# Fitting a helical minibinder to a phosphoesterase

A surface built largely of loops and strands poses a mixed chemical problem: nonpolar side chains lie among charged ones and exposed backbone, and a binder must cover the former without leaving polar groups stranded. Here that surface belongs to a phosphoesterase from Lachnospiraceae, possibly a single domain of the protein.

Target sequence: MMKILIVSDTHGRDEVLRKVIGIEEPVDMLIHLGDTVGSEKRIEQMLKVKTAFFTVKGNNDFSATLDERKEINIGKYKILLVHGHRHGVYAGTQHLKDEAISKDYDIVMYGHTHVPHYENENGIIILNPGSISYPRQRGNIGTYMVMNIDPPDTPKIVLKFLDDEHTVIDLSK

Starting binder: MEEVKREFREALEEIMKDKILAGLMNQLMFAIFYEAYRKAGKEERKRLKEIFEAYLDVFKNLQKENQ

A model of the two together, with the target as the first chain:
Amino acid sequence: MMKILIVSDTHGRDEVLRKVIGIEEPVDMLIHLGDTVGSEKRIEQMLKVKTAFFTVKGNNDFSATLDERKEINIGKYKILLVHGHRHGVYAGTQHLKDEAISKDYDIVMYGHTHVPHYENENGIIILNPGSISYPRQRGNIGTYMVMNIDPPDTPKIVLKFLDDEHTVIDLSK
Amino acid sequence: MEEVKREFREALEEIMKDKILAGLMNQLMFAIFYEAYRKAGKEERKRLKEIFEAYLDVFKNLQKENQ
């Protein structure tokens, strides 16, 4: 079984992420979908040596070393990571879905909107964990996702809220 | 009165036949749920979670029917 922590849009406010990493440990992989805003090395330092870290360049990231897209493989799943700011994600996910079909991605992960999203159409999963650090507006609640891959089962994906209730929604049921 | 309710259901089912509209509706439902959830008190949040889980189930079932 592989446990993947999926987060996005920390905007340099990494204290909430460090808390979530501690809550969710052990974690095999952390995926950050962009707008780290300079903190990618600090985030990597929060992880145990064996925990894999992948991130992408968001619209507020100016690092020359960050890639705007990453392709990774987890088991048999081919996964595309993008921030989403160049994919029209406020007007729907069709652009991402078209790319998944064209390039045979099983999962596309994006961020940018600060609003969680999940869809599974014909086995193609498109998801957005929301923003884990959305404190700029009073009353906003951080969100993130956890994906568990345990062959031969399909991925189990849950949306988690950073509130007192610790609300969990199973998206993959 | 019953005919109007049936017409609303049929309209929703028709939206689900258009994959682009269904996708946009799903995106909107996540945004509405998140907005409602963050503004709600503790007791309301439990009910909102139940409602949203029901939506996810209904959406998935309608999606299968329109393959």

All structures here are generated by a model, and the effects on binding are predicted from them rather than measured. Each mutant is made from, and compared with, the best design so far, called the incumbent. Residues numbered up to 67 are the binder's; every target residue discussed has a higher number.

## 1. Asn26

Q: The binder's Asn26, in helix 2, hydrogen-bonds to the backbone of target Tyr118. What does arginine in place of Asn26 do?

A: The mutant ranks lower. Arginine forms a salt bridge with Glu119 but sits near the like-charged Lys97, and both the backbone bond and binder Lys19's salt bridge with Glu121 disappear. The new pairing probably cannot repay these costs.

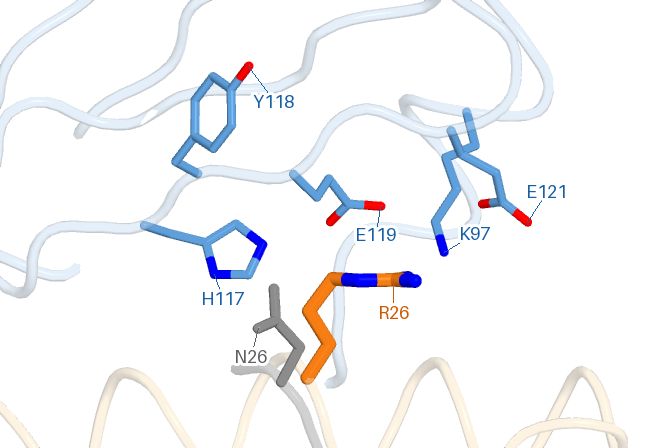
Arginine (orange) in place of Asn26 (gray), with target Lys97, Tyr118 and Glu119 among the residues in blue. The close-ups each come from a single predicted structure, whose polar contacts are dashed; the discussion ignores those that don't recur across predictions.

## 2. Lys19

Q: Lys19, in helix 2, makes a salt bridge with target Glu121. How does tyrosine in place of Lys19 fare?

A: It underperforms in silico. The ring rests against Lys97 and Glu121 but offers no charge pairing, suggesting that a positive side chain suits this spot better.

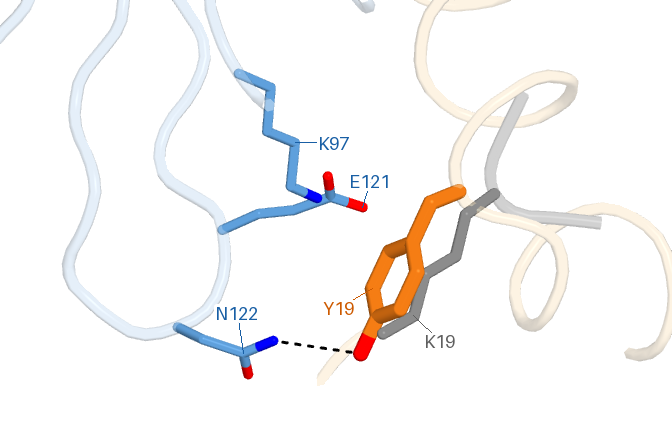
Tyrosine in place of Lys19, beside target Lys97, Glu121 and Asn122.

## 3. Tyr37 and Lys64

Q: Tyr37, in helix 2, lies against target Ile141 and Phe161 and hydrogen-bonds to Asp163 and Thr167. Lys64, in helix 3, has no lasting target contact. What follows from leucine in place of Tyr37 and glutamate in place of Lys64?

A: The mutant is far less likely to bind, by the model, which cannot place it reliably on the target. Losing tyrosine's ring and hydroxyl is a plausible cause, though the edits are not tested separately.

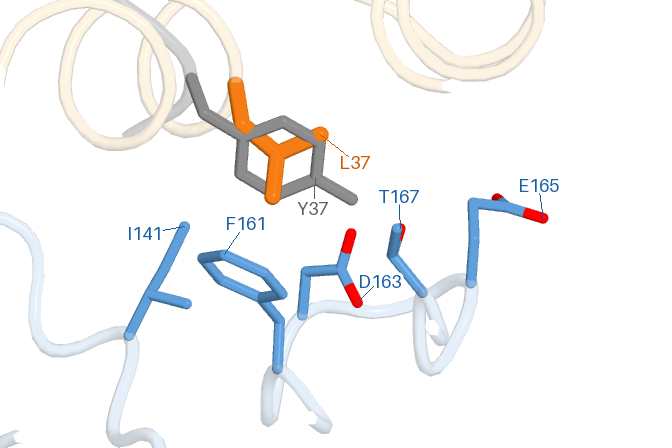
Leucine in place of Tyr37, with target Ile141, Phe161, Asp163 and Thr167.

## 4. Ile20

Q: Ile20, in helix 2, only grazes target Gln94. What is the effect of glutamate in place of Ile20?

A: The predicted effect is positive, and this mutant becomes the incumbent. Glu20 makes fuller contact with Gln94, whose amide is probably a better neighbor for a polar side chain than for a hydrocarbon.

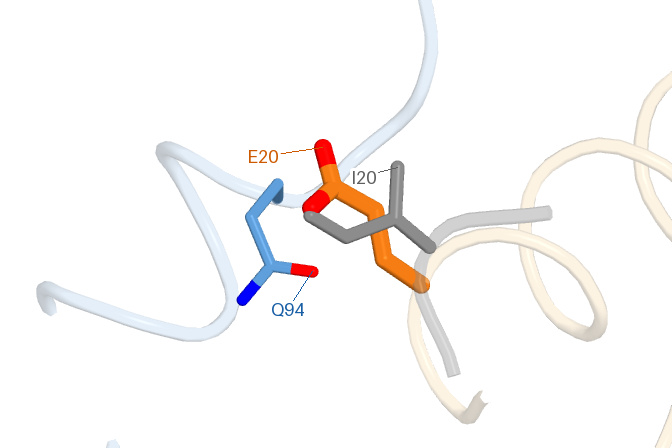
Glutamate in place of Ile20, near target Gln94.

## 5. Leu24 and Asp57

Q: Leu24, in helix 2, brushes target Ala91 and Gly92, while Asp57, in helix 3, has no regular target partner. What about methionine in place of Leu24 with glutamate in place of Asp57?

A: The pair outperforms the incumbent in silico, and both edits are carried forward. Neither new residue contacts the target consistently, and binder Arg38 loses a bond to the Arg138 backbone, so the contacts leave the gain unexplained.

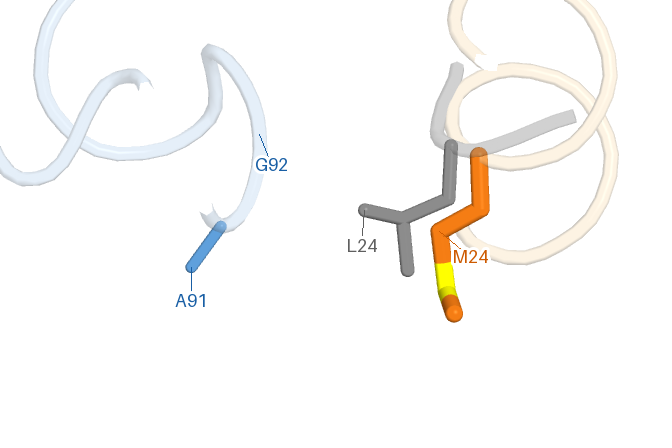
Methionine in place of Leu24, with target Ala91 and Gly92.

## 6. Ala36 and Asn61

Q: Neither Ala36 in helix 2 nor Asn61 in helix 3 steadily engages the target. How do leucine in place of Ala36 and glutamate in place of Asn61 rank?

A: About level with the incumbent, which stays. The new side chains also remain off the interface, which probably explains the indifference.

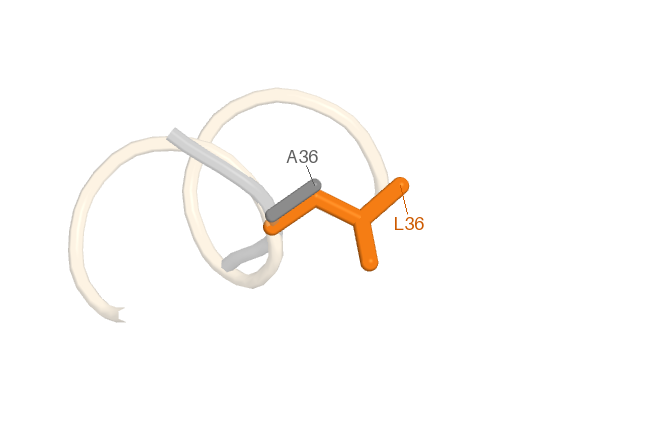
Leucine in place of Ala36, with no target residue near enough to show.

## 7. Lys60

Q: Lys60, in helix 3, lies along target Lys173 and hydrogen-bonds to the backbone there and at Ser172. What happens with proline in place of Lys60?

A: The mutant ranks far lower. Those contacts vanish, as does binder Gln63's bond to the Asn120 backbone. Proline lacks lysine's reach and donor group, and may also distort the helix.

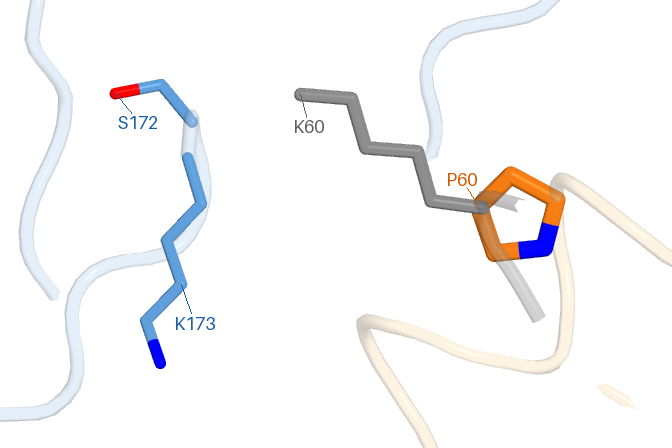
Proline in place of Lys60, with target Ser172 and Lys173.

## 8. Phe33

Q: Phe33, in helix 2, sits against target Phe161 and Ile169. How does the model judge tryptophan in place of Phe33?

A: The predicted effect is strongly negative. Tryptophan touches the same residues, so the contacts give no clear reason; its larger ring may fit the space poorly.

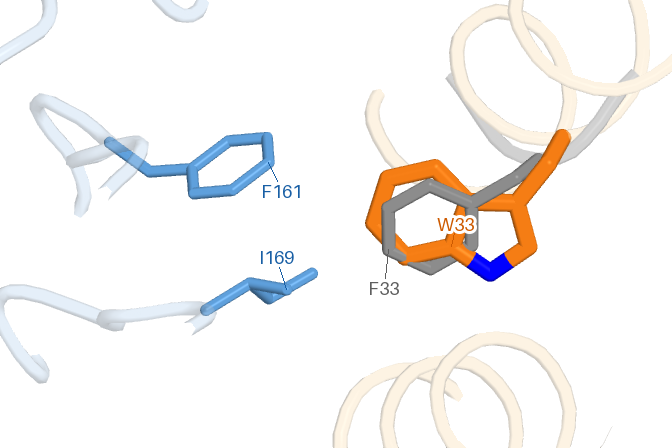
Tryptophan in place of Phe33, beside target Phe161 and Ile169.

## 9. Phe30

Q: Phe30, in helix 2, nestles among target Pro116, His117, Tyr118 and Leu171. What comes of leucine in place of Phe30?

A: Binding becomes much less likely, by the model. Leucine keeps these neighbors and adds Leu159, and binder Gln27 gains a bond to Glu119. However, Asn26 and Gln27 lose their backbone bonds to Tyr118 and Val89, and Lys19 loses its salt bridge. The flat ring may hold the helix where its polar neighbors can reach their partners.

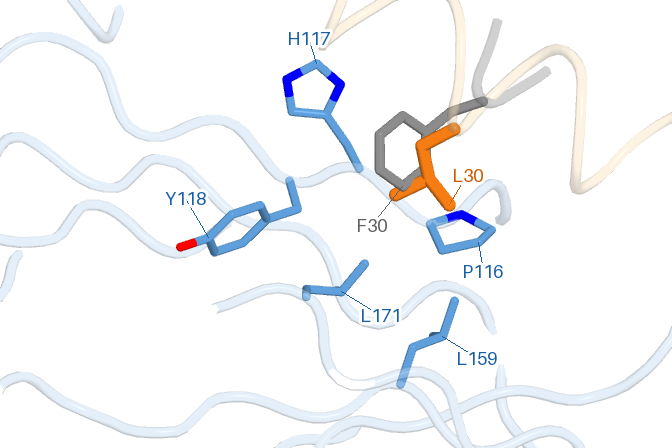
Leucine in place of Phe30, among target Pro116, His117, Tyr118, Leu159 and Leu171.

## 10. Ala31 and Glu53

Q: Ala31, in helix 2, skims target Val115, and Glu53, in helix 3, lightly touches Val168 and Ile169. What do glutamine in place of Ala31 and aspartate in place of Glu53 do?

A: The ranking is essentially unchanged, and neither edit is kept. Both residues stay marginal to the interface. Binder Tyr34 gains contact with Val115 while Phe33 loses Ile169, shifts that may offset each other.

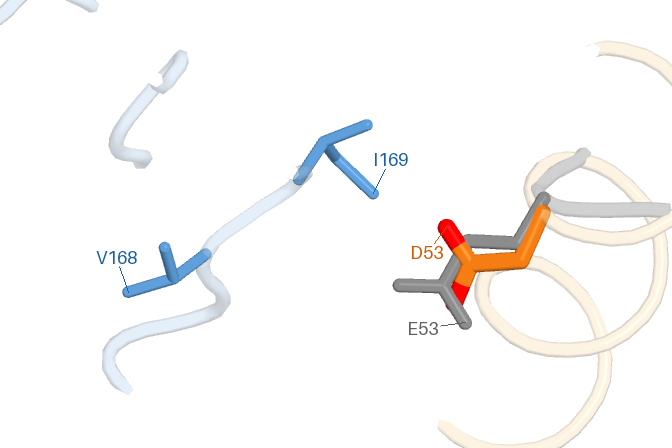
Aspartate in place of Glu53, with target Val168 and Ile169.

## 11. Gln27 and Ala31

Q: Gln27, in helix 2, touches target His117 and hydrogen-bonds to the backbone of Val89 and Gly92; Ala31 just reaches Val115. How does tyrosine in place of Gln27 fare alongside glutamate in place of Ala31?

A: This mutant ranks higher and becomes the incumbent. Tyr27 keeps the Val89 bond and lies across Gly92, Thr93 and His117, while Glu31 only brushes Val115. Binder Tyr34 gains contact with Val115, and Lys19 loses its salt bridge. Broader coverage by the ring may help, but neither edit can be credited alone.

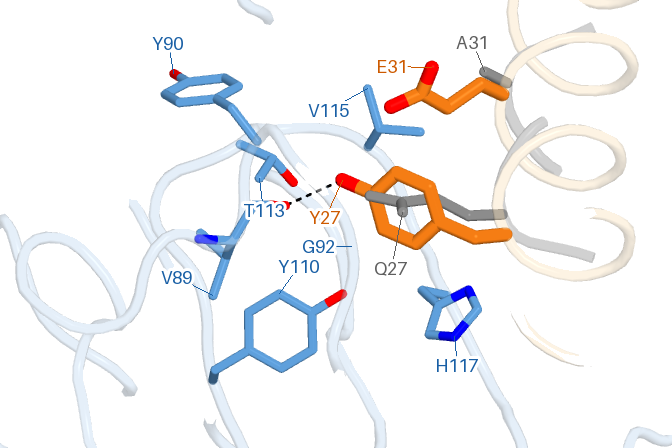
Tyrosine in place of Gln27 and glutamate in place of Ala31, with target Val89, Gly92, Val115 and His117.

## 12. Phe30

Q: In the incumbent, Phe30 contacts target His117, Tyr118 and Leu171. What is predicted for glutamine in place of Phe30?

A: It underperforms in silico. Glutamine hydrogen-bonds to His117 and the Tyr118 backbone, but binder Asn26 loses its own bond to that backbone. New polar contacts apparently do not replace the ring's packing.

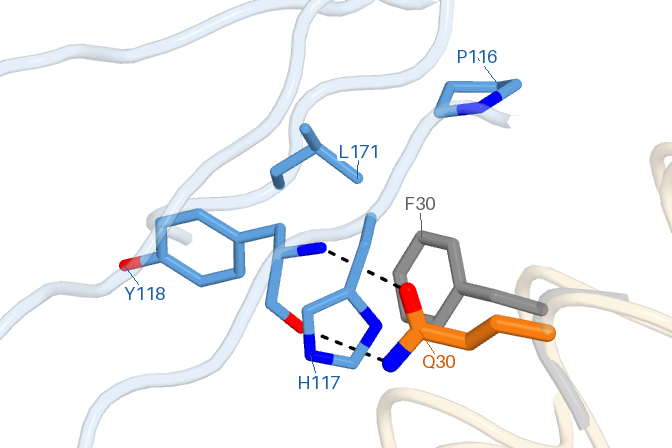
Glutamine in place of Phe30, with target His117, Tyr118 and Leu171.

## 13. Tyr37 and Phe52

Q: Tyr37 still meets target Ile141, Phe161, Asp163 and Thr167, and Phe52, in helix 3, leans on Ile169. What results from asparagine in place of Tyr37 and isoleucine in place of Phe52?

A: The predicted effect is large and negative. Ile52 retains Ile169; Asn37 keeps Phe161 and the Asp163 bond but loses Ile141 and Thr167. Binder Phe33 also parts from Phe161 and Ile169. Together, the smaller side chains probably loosen this nonpolar cluster.

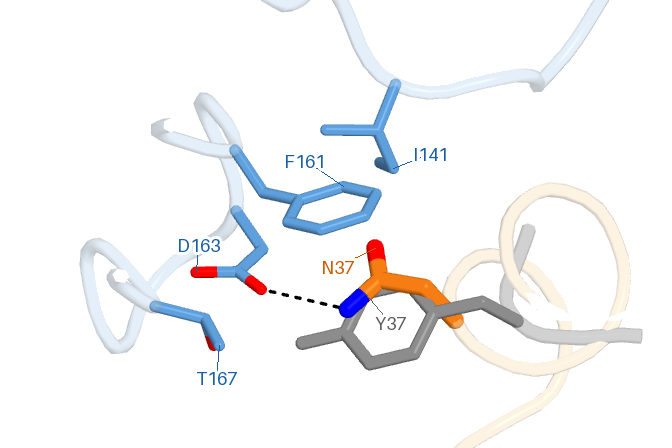
Asparagine in place of Tyr37, with target Ile141, Phe161, Asp163 and Thr167.

## 14. Glu53

Q: Glu53 makes only glancing contact with target Val168 and Ile169. Where does serine in place of Glu53 rank?

A: Lower than the incumbent. Serine still grazes Ile169, while binder Lys49 trades its Ile169 contact for a bond to the Val168 backbone. Glutamate may help position Lys49, one turn away, and it generally favors a helix more than serine does.

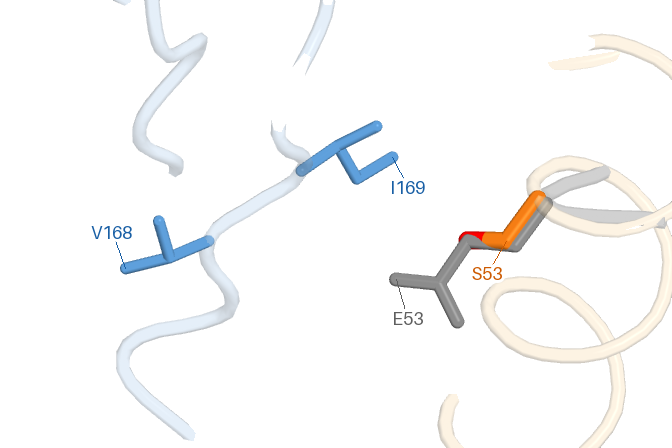
Serine in place of Glu53, near target Val168 and Ile169.

## 15. Lys49 and Lys60

Q: In helix 3, Lys49 rests on target Thr167 and Ile169, and Lys60 bonds to the backbone of Ser172 and Lys173. What about glutamate in place of Lys49 with tyrosine in place of Lys60?

A: The mutant underperforms by a wide margin in silico. Glu49 keeps only Thr167, and Tyr60 turns to Tyr118 and Asn120, bonding to the latter's backbone. Releasing the end of the target chain may be costly, as with proline, though Glu49 could contribute.

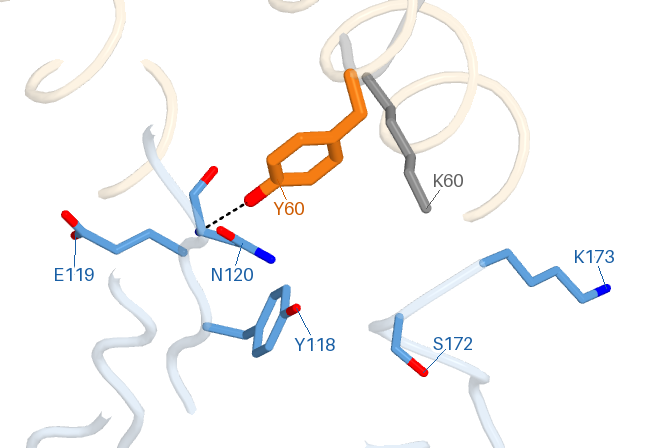
Tyrosine in place of Lys60, with target Tyr118, Asn120, Ser172 and Lys173.

## 16. Glu14 and Lys42

Q: Glu14, in helix 1, has no persistent target contact, and Lys42, in helix 3, touches target Glu165. What do glycine in place of Glu14 and proline in place of Lys42 do?

A: The predicted effect is neutral, so the incumbent stays. Pro42 scarcely reaches Glu165, while binder Arg45 leaves Ile141 and forms a salt bridge with Glu165. Proline is probably tolerated because it sits near the start of the helix.

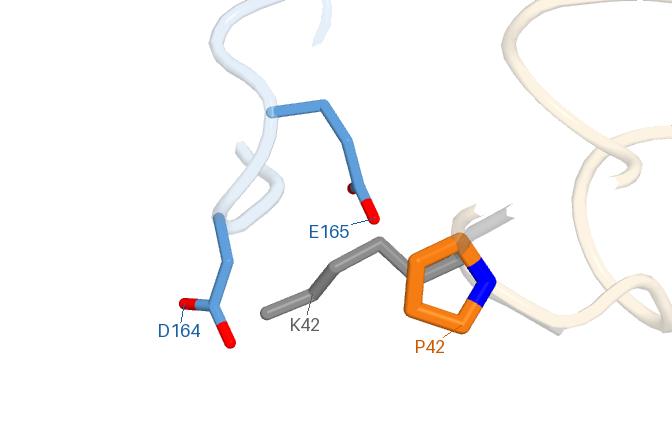
Proline in place of Lys42, near target Asp164 and Glu165.

## 17. Lys19

Q: Lys19 now only brushes target Glu121 and Asn122. How does glycine in place of Lys19 compare?

A: The mutant is less likely to bind, by the model. Gly19 loses touch with the target and binder Lys49 loses Ile169, although Arg45 gains salt bridges with Asp163 and Glu165. Glycine may weaken the helix, and lysine's charge may help even without a close pairing.

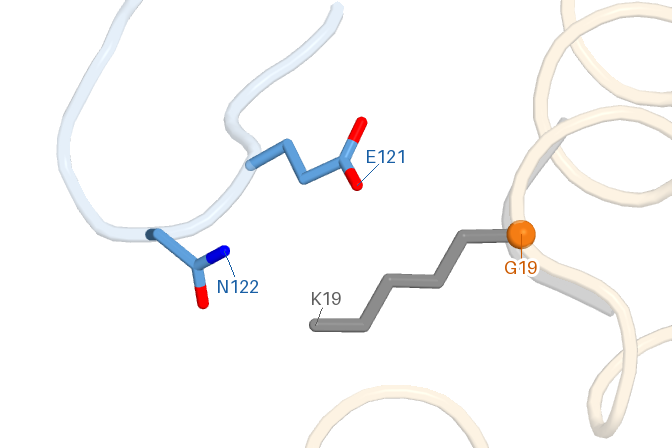
Glycine in place of Lys19, with target Glu121 and Asn122.

## 18. Tyr37 and Leu56

Q: Tyr37 spans target Ile141, Phe161, Asp163 and Thr167, while Leu56, in helix 3, skims Ile169 and Leu171. What happens with histidine in place of Tyr37 and valine in place of Leu56?

A: The mutant ranks far lower. Val56 settles against Leu171. His37 still touches Phe161 and Thr167 and bonds to Asp163, but loses Ile141 and the hydrogen bond to Thr167. Histidine may be too short for tyrosine's role, though valine's weak helix preference could also matter.

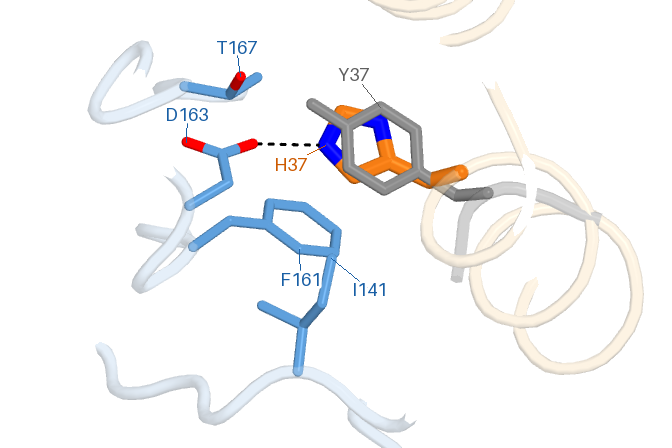
Histidine in place of Tyr37, with target Ile141, Phe161, Asp163 and Thr167.

## What the predictions favor

The best design is mutant 11, which ranks far higher than the start and has a confidently predicted interface. Its new residues are Glu20, Met24, Tyr27, Glu31 and Glu57.

Final binder: MEEVKREFREALEEIMKDKELAGMMNYLMFEIFYEAYRKAGKEERKRLKEIFEAYLEVFKNLQKENQ

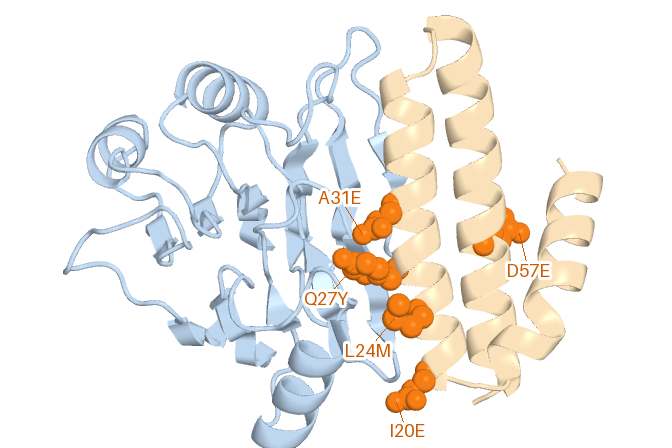
The final complex, with the target pale blue, the binder pale orange and side chains that differ from the start as orange spheres.

The predictions favor an aromatic face on binder helix 2. Phenylalanine suits position 30, against target His117, Tyr118 and Leu171, and position 33, against Phe161 and Ile169. Tyrosines at 27, 34 and 37 combine packing with hydrogen bonds, although Tyr34 is never edited and the others change only in paired edits.

Around this face, the model prefers Asn26 and Lys60, which bond to target backbone, along with glutamate at 20 and 53 and lysine at 19. Arg38 adds polar contacts, while Lys49 and Phe52 cover target Ile169.

The predictions argue against shrinking the rings at 30 or 37, enlarging the one at 33, placing arginine at 26 near target Lys97, and giving up Lys60's hold on the end of the target chain.